The target was a bacterial protein containing an SCP2 domain, a fold often associated with carrying lipids. Its site comprised a set of strands, the adjoining loops and the edges of nearby helices, with both hydrophobic and polar side chains on offer.

Target sequence: MKFSFLLYALKIKIQKAAKKSAEFKEHLKEKNFTLVIKTADGKRGRFFTFLNGDVISKKGDDTNANVSLIWKDADSAFKIMASGNNEETMKALQNGILKLEGDAQLALWFTGTIKMMMKA

The binder was a nanobody, numbered here sequentially along its chain rather than by an antibody scheme.

Starting sequence: EVQLVESGGGLVQPGGSLRLSCAASDYTFSINITGWYRQAPGKGREFVAAITGGGDTLYADSVKGRFTISRDNSKNTVYLQMNSLRAEDTAVYYCAAWGRVNASVPYWGQGTQVTVSS

Predicted structure:
Amino acid sequence: MKFSFLLYALKIKIQKAAKKSAEFKEHLKEKNFTLVIKTADGKRGRFFTFLNGDVISKKGDDTNANVSLIWKDADSAFKIMASGNNEETMKALQNGILKLEGDAQLALWFTGTIKMMMKA
Amino acid sequence: EVQLVESGGGLVQPGGSLRLSCAASDYTFSINITGWYRQAPGKGREFVAAITGGGDTLYADSVKGRFTISRDNSKNTVYLQMNSLRAEDTAVYYCAAWGRVNASVPYWGQGTQVTVSS
Repeated sequence: MKFSFLLYALKIKIQKAAKKSAEFKEHLKEKNFTLVIKTADGKRGRFFTFLNGDVISKKGDDTNANVSLIWKDADSAFKIMASGNNEETMKALQNGILKLEGDAQLALWFTGTIKMMMKA
Repeated sequence: EVQLVESGGGLVQPGGSLRLSCAASDYTFSINITGWYRQAPGKGREFVAAITGGGDTLYADSVKGRFTISRDNSKNTVYLQMNSLRAEDTAVYYCAAWGRVNASVPYWGQGTQVTVSS
């Protein structure tokens, strides 16, 4: 529940930031792709499709995603994502709690986009 | 190498309809997003509509309610149904496809002319 709600809240925050800030919306136009954030057991997840400055996002997986962020489990995902701590995220990558599959450059763009949104 | 082939352009009267097609030459190419863009003389290329592999769609405000984008996975083809055409829809229409791999730069078609005129 907490992990799924956090992902839904992230969708809403991105959409609101794009409406509030022309600069952020222009940033979103830089990339057109689909990213999935999910648990390794496949039971929880959400995809985010960035398309022409908008984001389309629904619960579930997208097997055509360009990049997937795969958390070992929902509790670890929630704890680290809710902290907003990039150092903890990098540690999770290093120790296998978080796995990245697909285009790493798009994952970095996504992380930078979230940072940009949070500083606003 | 993937090639996108547009077809279906032509001359049509205001209020008329056209159906554009965008076919990919290589069915093994995994397309994530296919979009339609258009460029009128003296203007920049602008977004028209897009569809994802999962069937989600997005439309420019100027075409909502008039244009419909759809996909036929069995033919590896994306369609743009354009109804209630107006003079301002006159443009060269381009399809673009973002693959699952190397999605930073899309593949572009060569374009098809749509002319809406009395």

All the structures and binding effects described here were inferred by computation, not observed in an experiment.

In the starting model, the binder's I33, A50 and L58 gathered around target L51, and its D56 formed a salt bridge with target K58. Binder N32 hydrogen-bonded to target T34 and N66, while R100 of CDR3 engaged the target loop from T63 to N66. Each round was built on, and compared with, the best design so far.

## Round 1: S30K+T52Y+A103V

These replacements enlarged lightly engaged residues in all three CDRs. S30 had grazed target N64, T52 target T49, and A103 target N32, N66, D103 and L106. The variant came out behind in the prediction. It had no reliable docked arrangement; crowding was a possible cause, but no single replacement could be blamed.

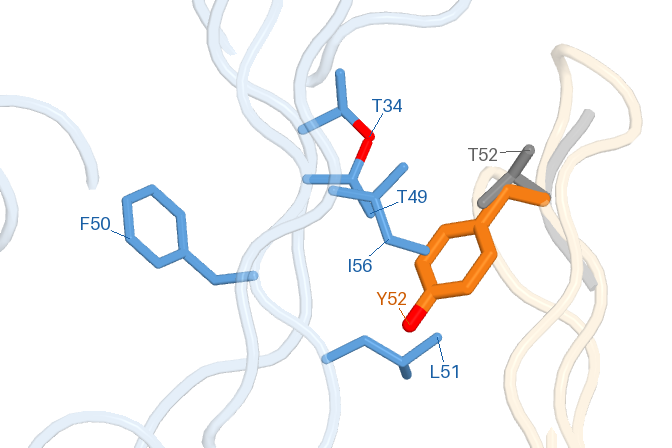
T52Y, laid onto the earlier pose near target T49, F50 and L51, with the old side chain gray, the new one orange and target residues blue. Here and below, any dashes link polar atoms that lie close in one sampled model; the discussion ignores those that don't recur across predictions.

## Round 2: A103P

Proline alone replaced the CDR3 alanine that skimmed target N32, N66, D103 and L106. In the prediction, this came out behind the starting design. The binder's placement became uncertain. Proline restricts the backbone, which may have suited the loop poorly with its original neighbors.

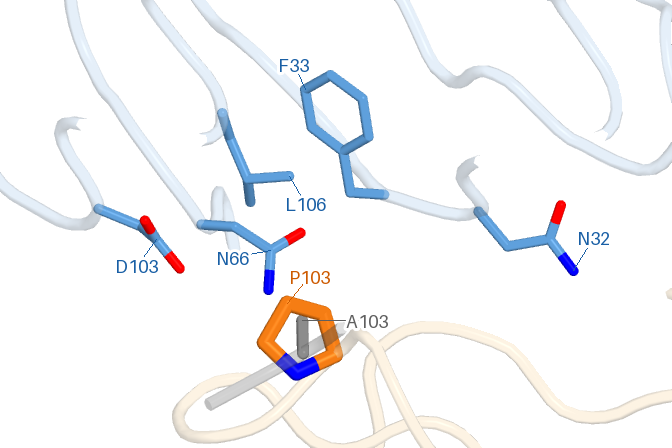
A103P near target N32, N66, D103 and L106.

## Round 3: L58D+R100F

Binder L58 had rested on target L51, while R100 lay against target N64 and hydrogen-bonded to the backbone of T63 and A65. The pair came out behind in the prediction, without a dependable pose. A charge beside leucine, or a ring unable to replace arginine's hydrogen bonds, could each have been responsible.

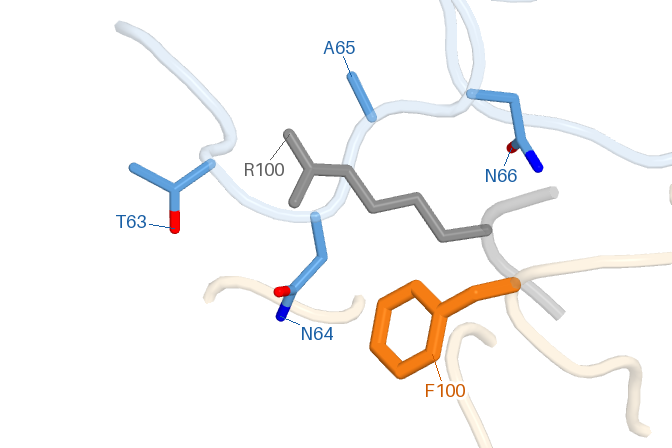
R100F beside target T63, N64, A65 and N66.

## Round 4: N32Q

This replacement lengthened the CDR1 amide that hydrogen-bonded to target T34 and N66. The prediction came out about level. Glutamine kept the bond to T34 and exchanged the one to N66 for contact with target N64, apparently an even trade. The starting design remained the best so far.

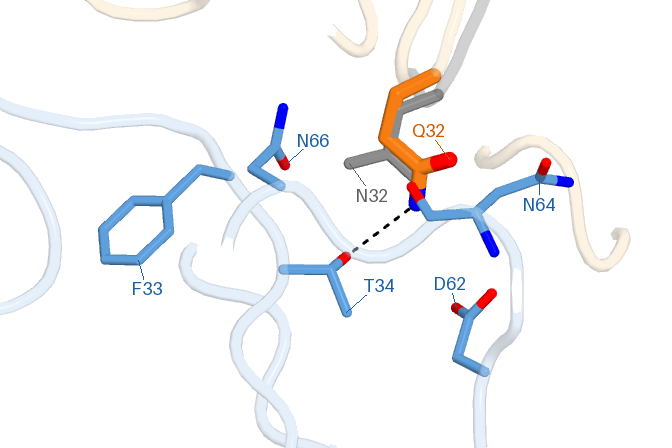
N32Q among target T34, N64 and N66.

## Round 5: W98I+A103P+S104N

Within CDR3, W98 had leaned on target N32, A103 had brushed N32 and its surroundings, and S104 had only just reached target K31. Together the replacements came out ahead in the prediction and were carried forward.

The binder shifted on the target. I98 still met target N32, P103 settled against N66, and the backbone of N104 hydrogen-bonded to target N32. Framework Y37 joined in, contacting target N52 and bonding to D54 and the L51 backbone. Binder N32 lost its bonds to T34 and N66, and binder F47 left N52. Since proline alone had come out behind, its effect seemed to depend on the accompanying replacements, perhaps through reseating of the loop.

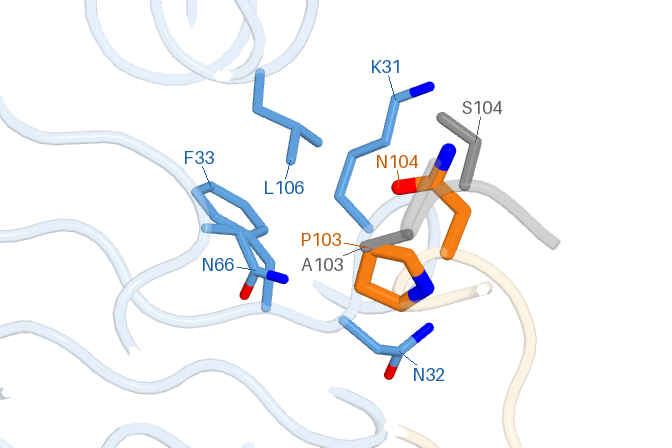
A103P and S104N near target K31, N32 and N66.

## Round 6: V105K+P106V

Further along CDR3, V105 had glanced off target N32 and P106 had sat against it. This variant came out roughly even in the prediction and was not kept. K105 found no lasting partner, while V106 touched target N32 and L51. The added hydrophobic contact brought no net gain in this pairing.

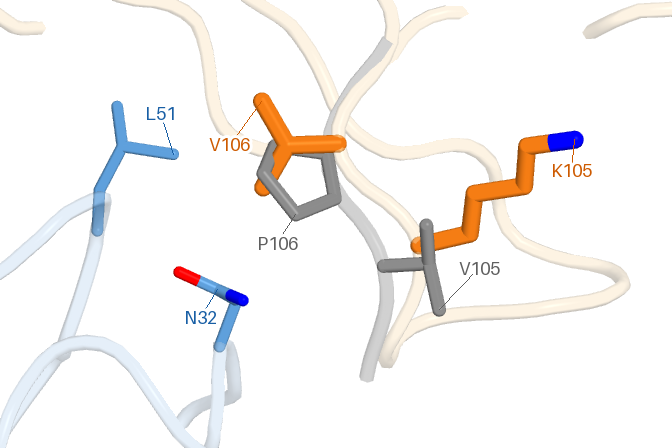
P106V and V105K near target N32 and L51.

## Round 7: R100E+N104G

R100 had been hydrogen-bonding to target N64, and the backbone of N104 to target N32. The design came out about level in the prediction, and neither replacement was retained. E100 made no persistent contact, but G104 bonded to N32 through its backbone, including a link between the two main chains. Either arginine was dispensable here or glycine offset its loss.

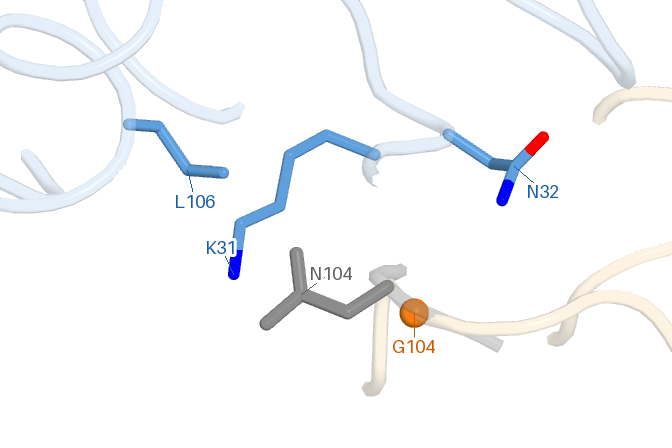
N104G near target K31, N32 and L106.

## Round 8: D56L

Binder D56, in CDR2, had lain against target F47 and K58, forming a salt bridge with the lysine. Leucine came out behind in the prediction. No convincing pose emerged, which suggested that it had given up the charge pairing without fitting well enough to compensate.

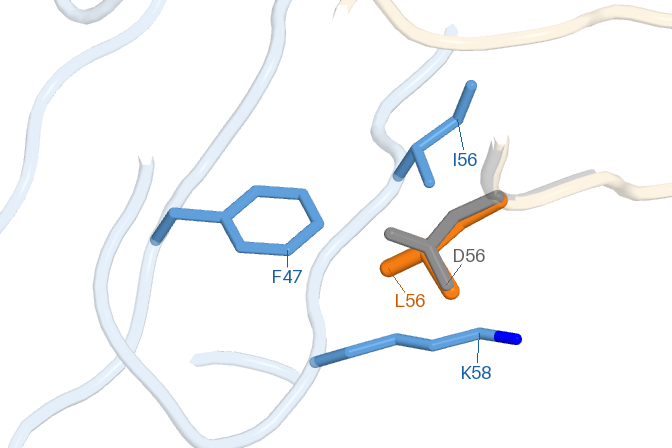
D56L, laid onto the earlier pose beside target F47, I56 and K58.

## Round 9: T34V+G53R+N104P

Binder T34 had been at the fringe of target L51 and G53 at that of target N64, while N104 made its backbone bond to target N32. The combination came out far behind in the prediction and could not be placed with confidence. Proline lacks a backbone NH and arginine needs far more room than glycine, but these possible costs were not separated.

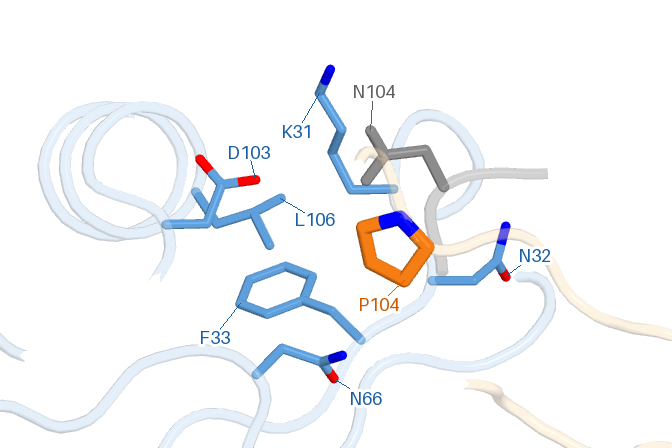
N104P near target K31, N32 and N66.

## Round 10: D56M+P106V

D56 still lay on target F47 and paired with K58, and P106 still rested on target N32. These replacements came out far ahead in the prediction, giving a new best design so far.

M56 lay across target F47 and D62, while V106 only skimmed target N32. Binder N32 regained its bond to N66, and the binder's Y37 and F47 closed onto target L51. Binder F47 left target D54, and T52 left target F47 and T49. Methionine's flexible, unbranched chain may have fitted where leucine had not, making the salt bridge unnecessary. It was the likelier contributor, given the level result with P106V in round 6, but it was not tested alone.

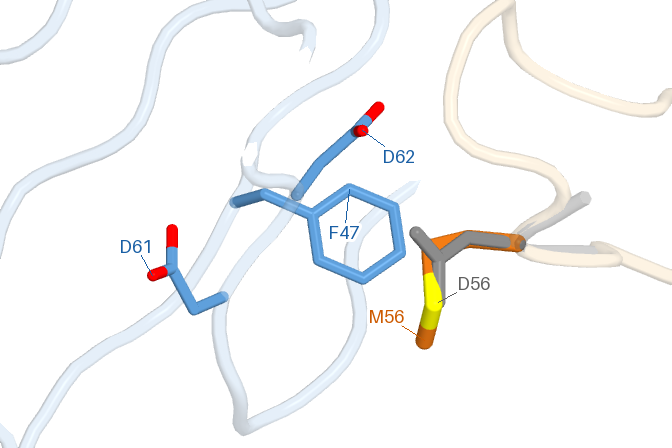
D56M near target F47, D61 and D62, with the old binder laid onto the new pose.

## Round 11: R100T+N104K

R100 now hydrogen-bonded to both the side chain and backbone of target N64, and N104 to the backbone of target E30. The variant came out behind in the prediction. T100 had no stable contact, and K104 merely brushed target E30 and N32. Losing hydrogen bonds at both positions probably accounted for the decline.

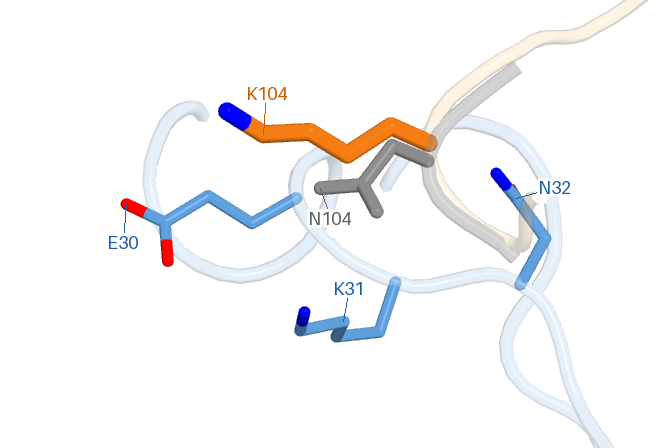
N104K near target E30, K31 and N32.

## Round 12: M56L

Leucine took the place of the methionine spanning target F47 and D62. It came out behind in the prediction. L56 kept F47 but no longer reached D62. Binder T52 also lost its bond to D62, L58 its contact with target F47, and R100 its bond to the N64 side chain. This isolated replacement suggested that side-chain shape mattered at position 56, beyond hydrophobicity.

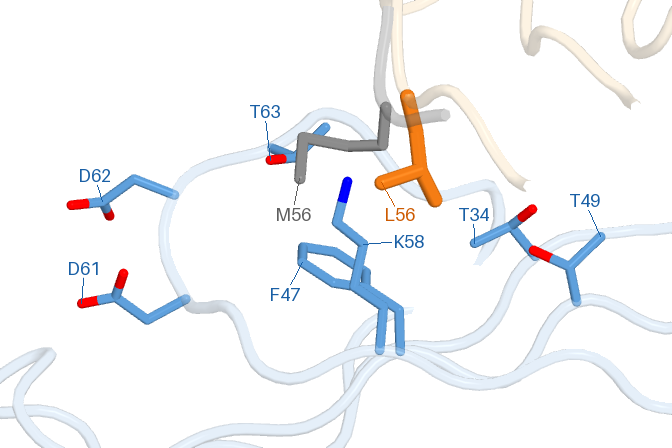
M56L near target F47, K58 and D62.

## Round 13: M56V+R100Q+P103T

M56 had covered target F47 and D62, and R100 had bonded to N64. P103 had touched target L106 while its backbone bonded to target N32. In the prediction, the trio came out far behind. V56 retained both partners and T103 the backbone bonds, but the L106 contact disappeared and Q100 held nothing steadily. Those losses, or a more mobile CDR3, may have contributed.

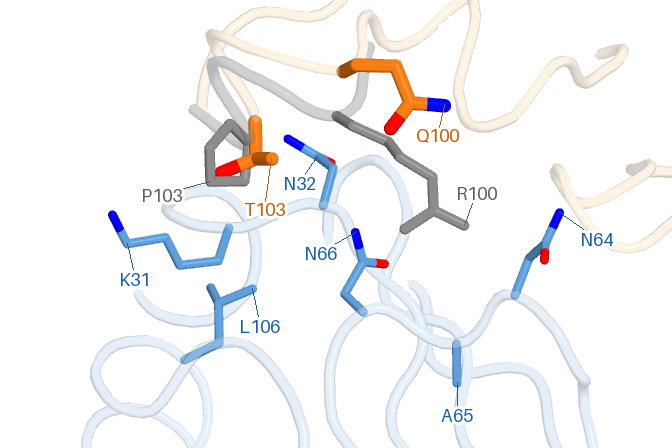
P103T and R100Q near target N32, N64, N66 and L106.

## Round 14: N32Q

Glutamine was tried again at binder position 32, where asparagine now bonded to target N66. It came out level in the prediction and was not adopted. Q32 kept that bond, nestled against N66 and added a bond to the N64 backbone, while R100 gained one to the backbone of target A65. The extra contacts did not translate into better predicted binding.

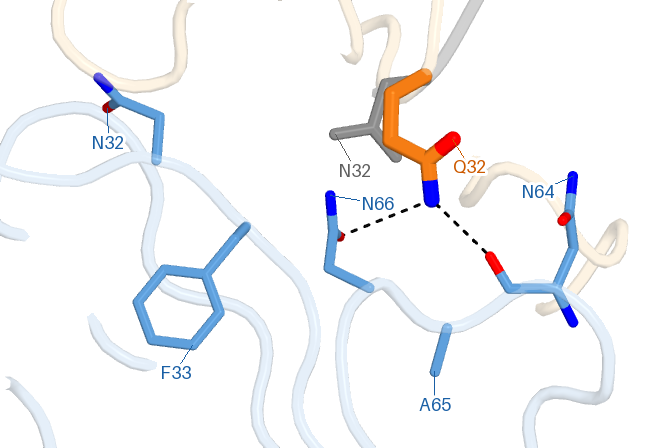
N32Q beside target N64, A65 and N66.

## Round 15: T57P

Binder T57 had hydrogen-bonded to target K58 through its backbone. Proline came out ahead in the prediction and joined the best design so far. The same bond persisted, so the contacts did not explain the gain. Proline retains its carbonyl and may have stiffened CDR2 in a suitable conformation.

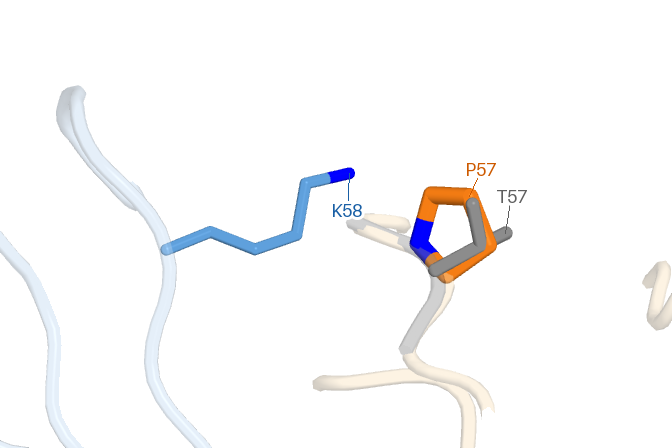
T57P beside target K58.

## Round 16: N32Q+G53S+M56L

Binder N32 had bonded to target N66, the G53 backbone to N64, and M56 had lain over target F47 and D62. This set came out far behind in the prediction. Q32 and S53 only grazed their partners, although L56 kept both of its own. Bonds from the G54 backbone to target D62, the P57 backbone to K58, and R100 to the N64 backbone vanished, suggesting that CDR2 sat less well.

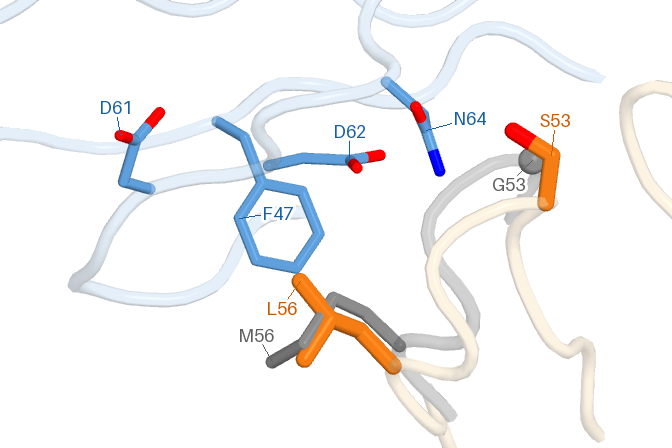
M56L and G53S near target F47, D62 and N64.

## Round 17: G53S+M56L

The CDR2 replacements were repeated without N32Q, again altering the glycine bonded to target N64 and the methionine on target F47 and D62. They too came out far behind in the prediction, so glutamine was not needed for the drop. S53 bonded to the N64 backbone and L56 kept both contacts, but G54 lost its bond to D62 and R100 its bond to the N64 side chain. The turn may have needed glycine's freedom, though leucine carried a cost of its own.

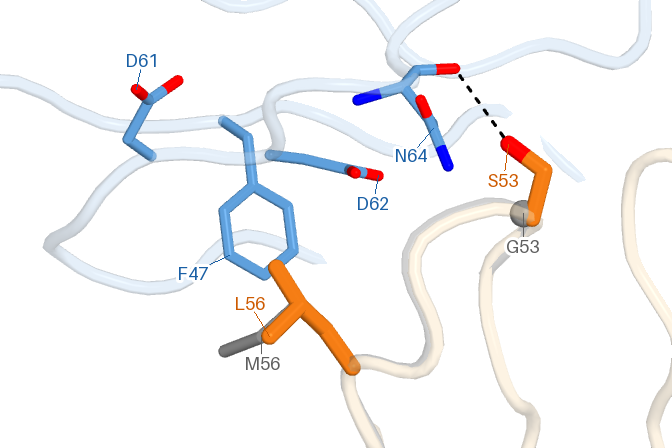
M56L and G53S beside target F47, D61, D62 and N64.

## Round 18: P57I+R100F+P103L

The backbones of P57 and P103 had bonded to target K58 and N32, respectively, with P103 also touching L106, and R100 had held target N64. The variant came out far behind in the prediction, with no trustworthy pose. Removing both prolines may have loosened the loops, while phenylalanine could not supply arginine's hydrogen bonds; their shares remained unknown.

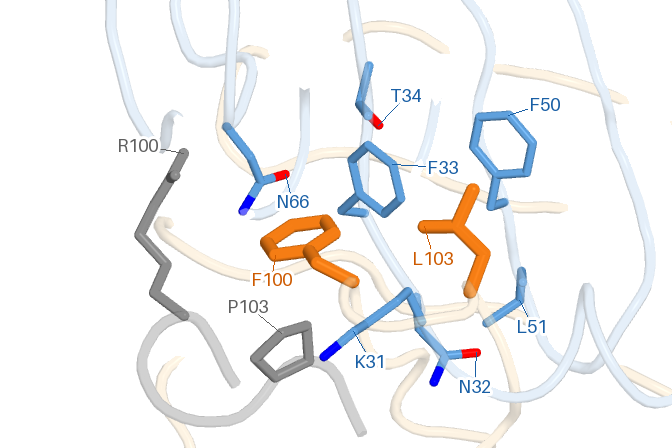
R100F and P103L, laid onto the earlier pose near target K31, N32, F33 and N66.

## Round 19: I33V+M56L

Binder I33 had been seated on target F33 and L51, and M56 on target F47 and D62. The prediction had this pair coming out far behind. V33 met target T49 instead, while L56 kept both partners. Binder Y37, F47 and L58 lost contact with target N52, L51 and T49, respectively. Binder T52, P103 and V106 picked up target F47, K31 and N32, evidently without compensating. The shorter valine may have unsettled the packing around L51, but its effect could not be separated from leucine's.

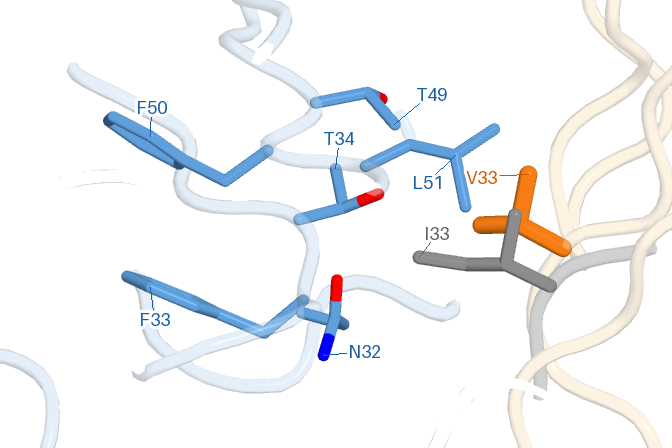
I33V near target F33, T49 and L51.

## The final design

The best overall was the design from round 15, carrying D56M+T57P+W98I+A103P+S104N+P106V. It came out far ahead of the start in the prediction, with a confidently modelled interface.

Final sequence: EVQLVESGGGLVQPGGSLRLSCAASDYTFSINITGWYRQAPGKGREFVAAITGGGMPLYADSVKGRFTISRDNSKNTVYLQMNSLRAEDTAVYYCAAIGRVNPNVVYWGQGTQVTVSS

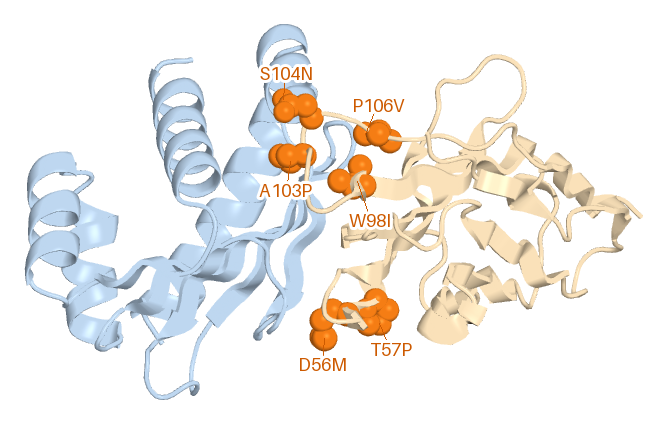
The final complex, with the target pale blue, the binder pale orange and side chains that differ from the start as orange spheres.

## What this target wanted

The predictions favored hydrophobic cover on the target's strands. Binder I33, Y37, F47 and I98 surrounded target L51, with Y37 also supplying hydrogen bonds, and L58 lay across target F47, T49, I56 and K58. At binder position 56 they favored flexible methionine against target F47 and D62. Leucine there came out behind both aspartate and methionine.

Along the target's loops, they favored polar groups and well-placed backbone. Binder T52, G53 and G54 bonded to target D62 and N64, R100 to N64, and N104 to the E30 backbone. Either asparagine or glutamine served at binder position 32, facing target N66. Proline was favored at 57, beside target K58, and at 103, beside target N32 and L106, though the latter helped only as part of W98I+A103P+S104N, if at all.

The predictions argued against branched replacements at 56. More tentatively, since these were tested only in combinations, they argued against enlarging G53, shortening I33, removing the prolines or giving up the bonds from R100 and N104. Extra contacts alone did not guarantee better predicted binding, which seemed to depend on each loop sitting well as a whole.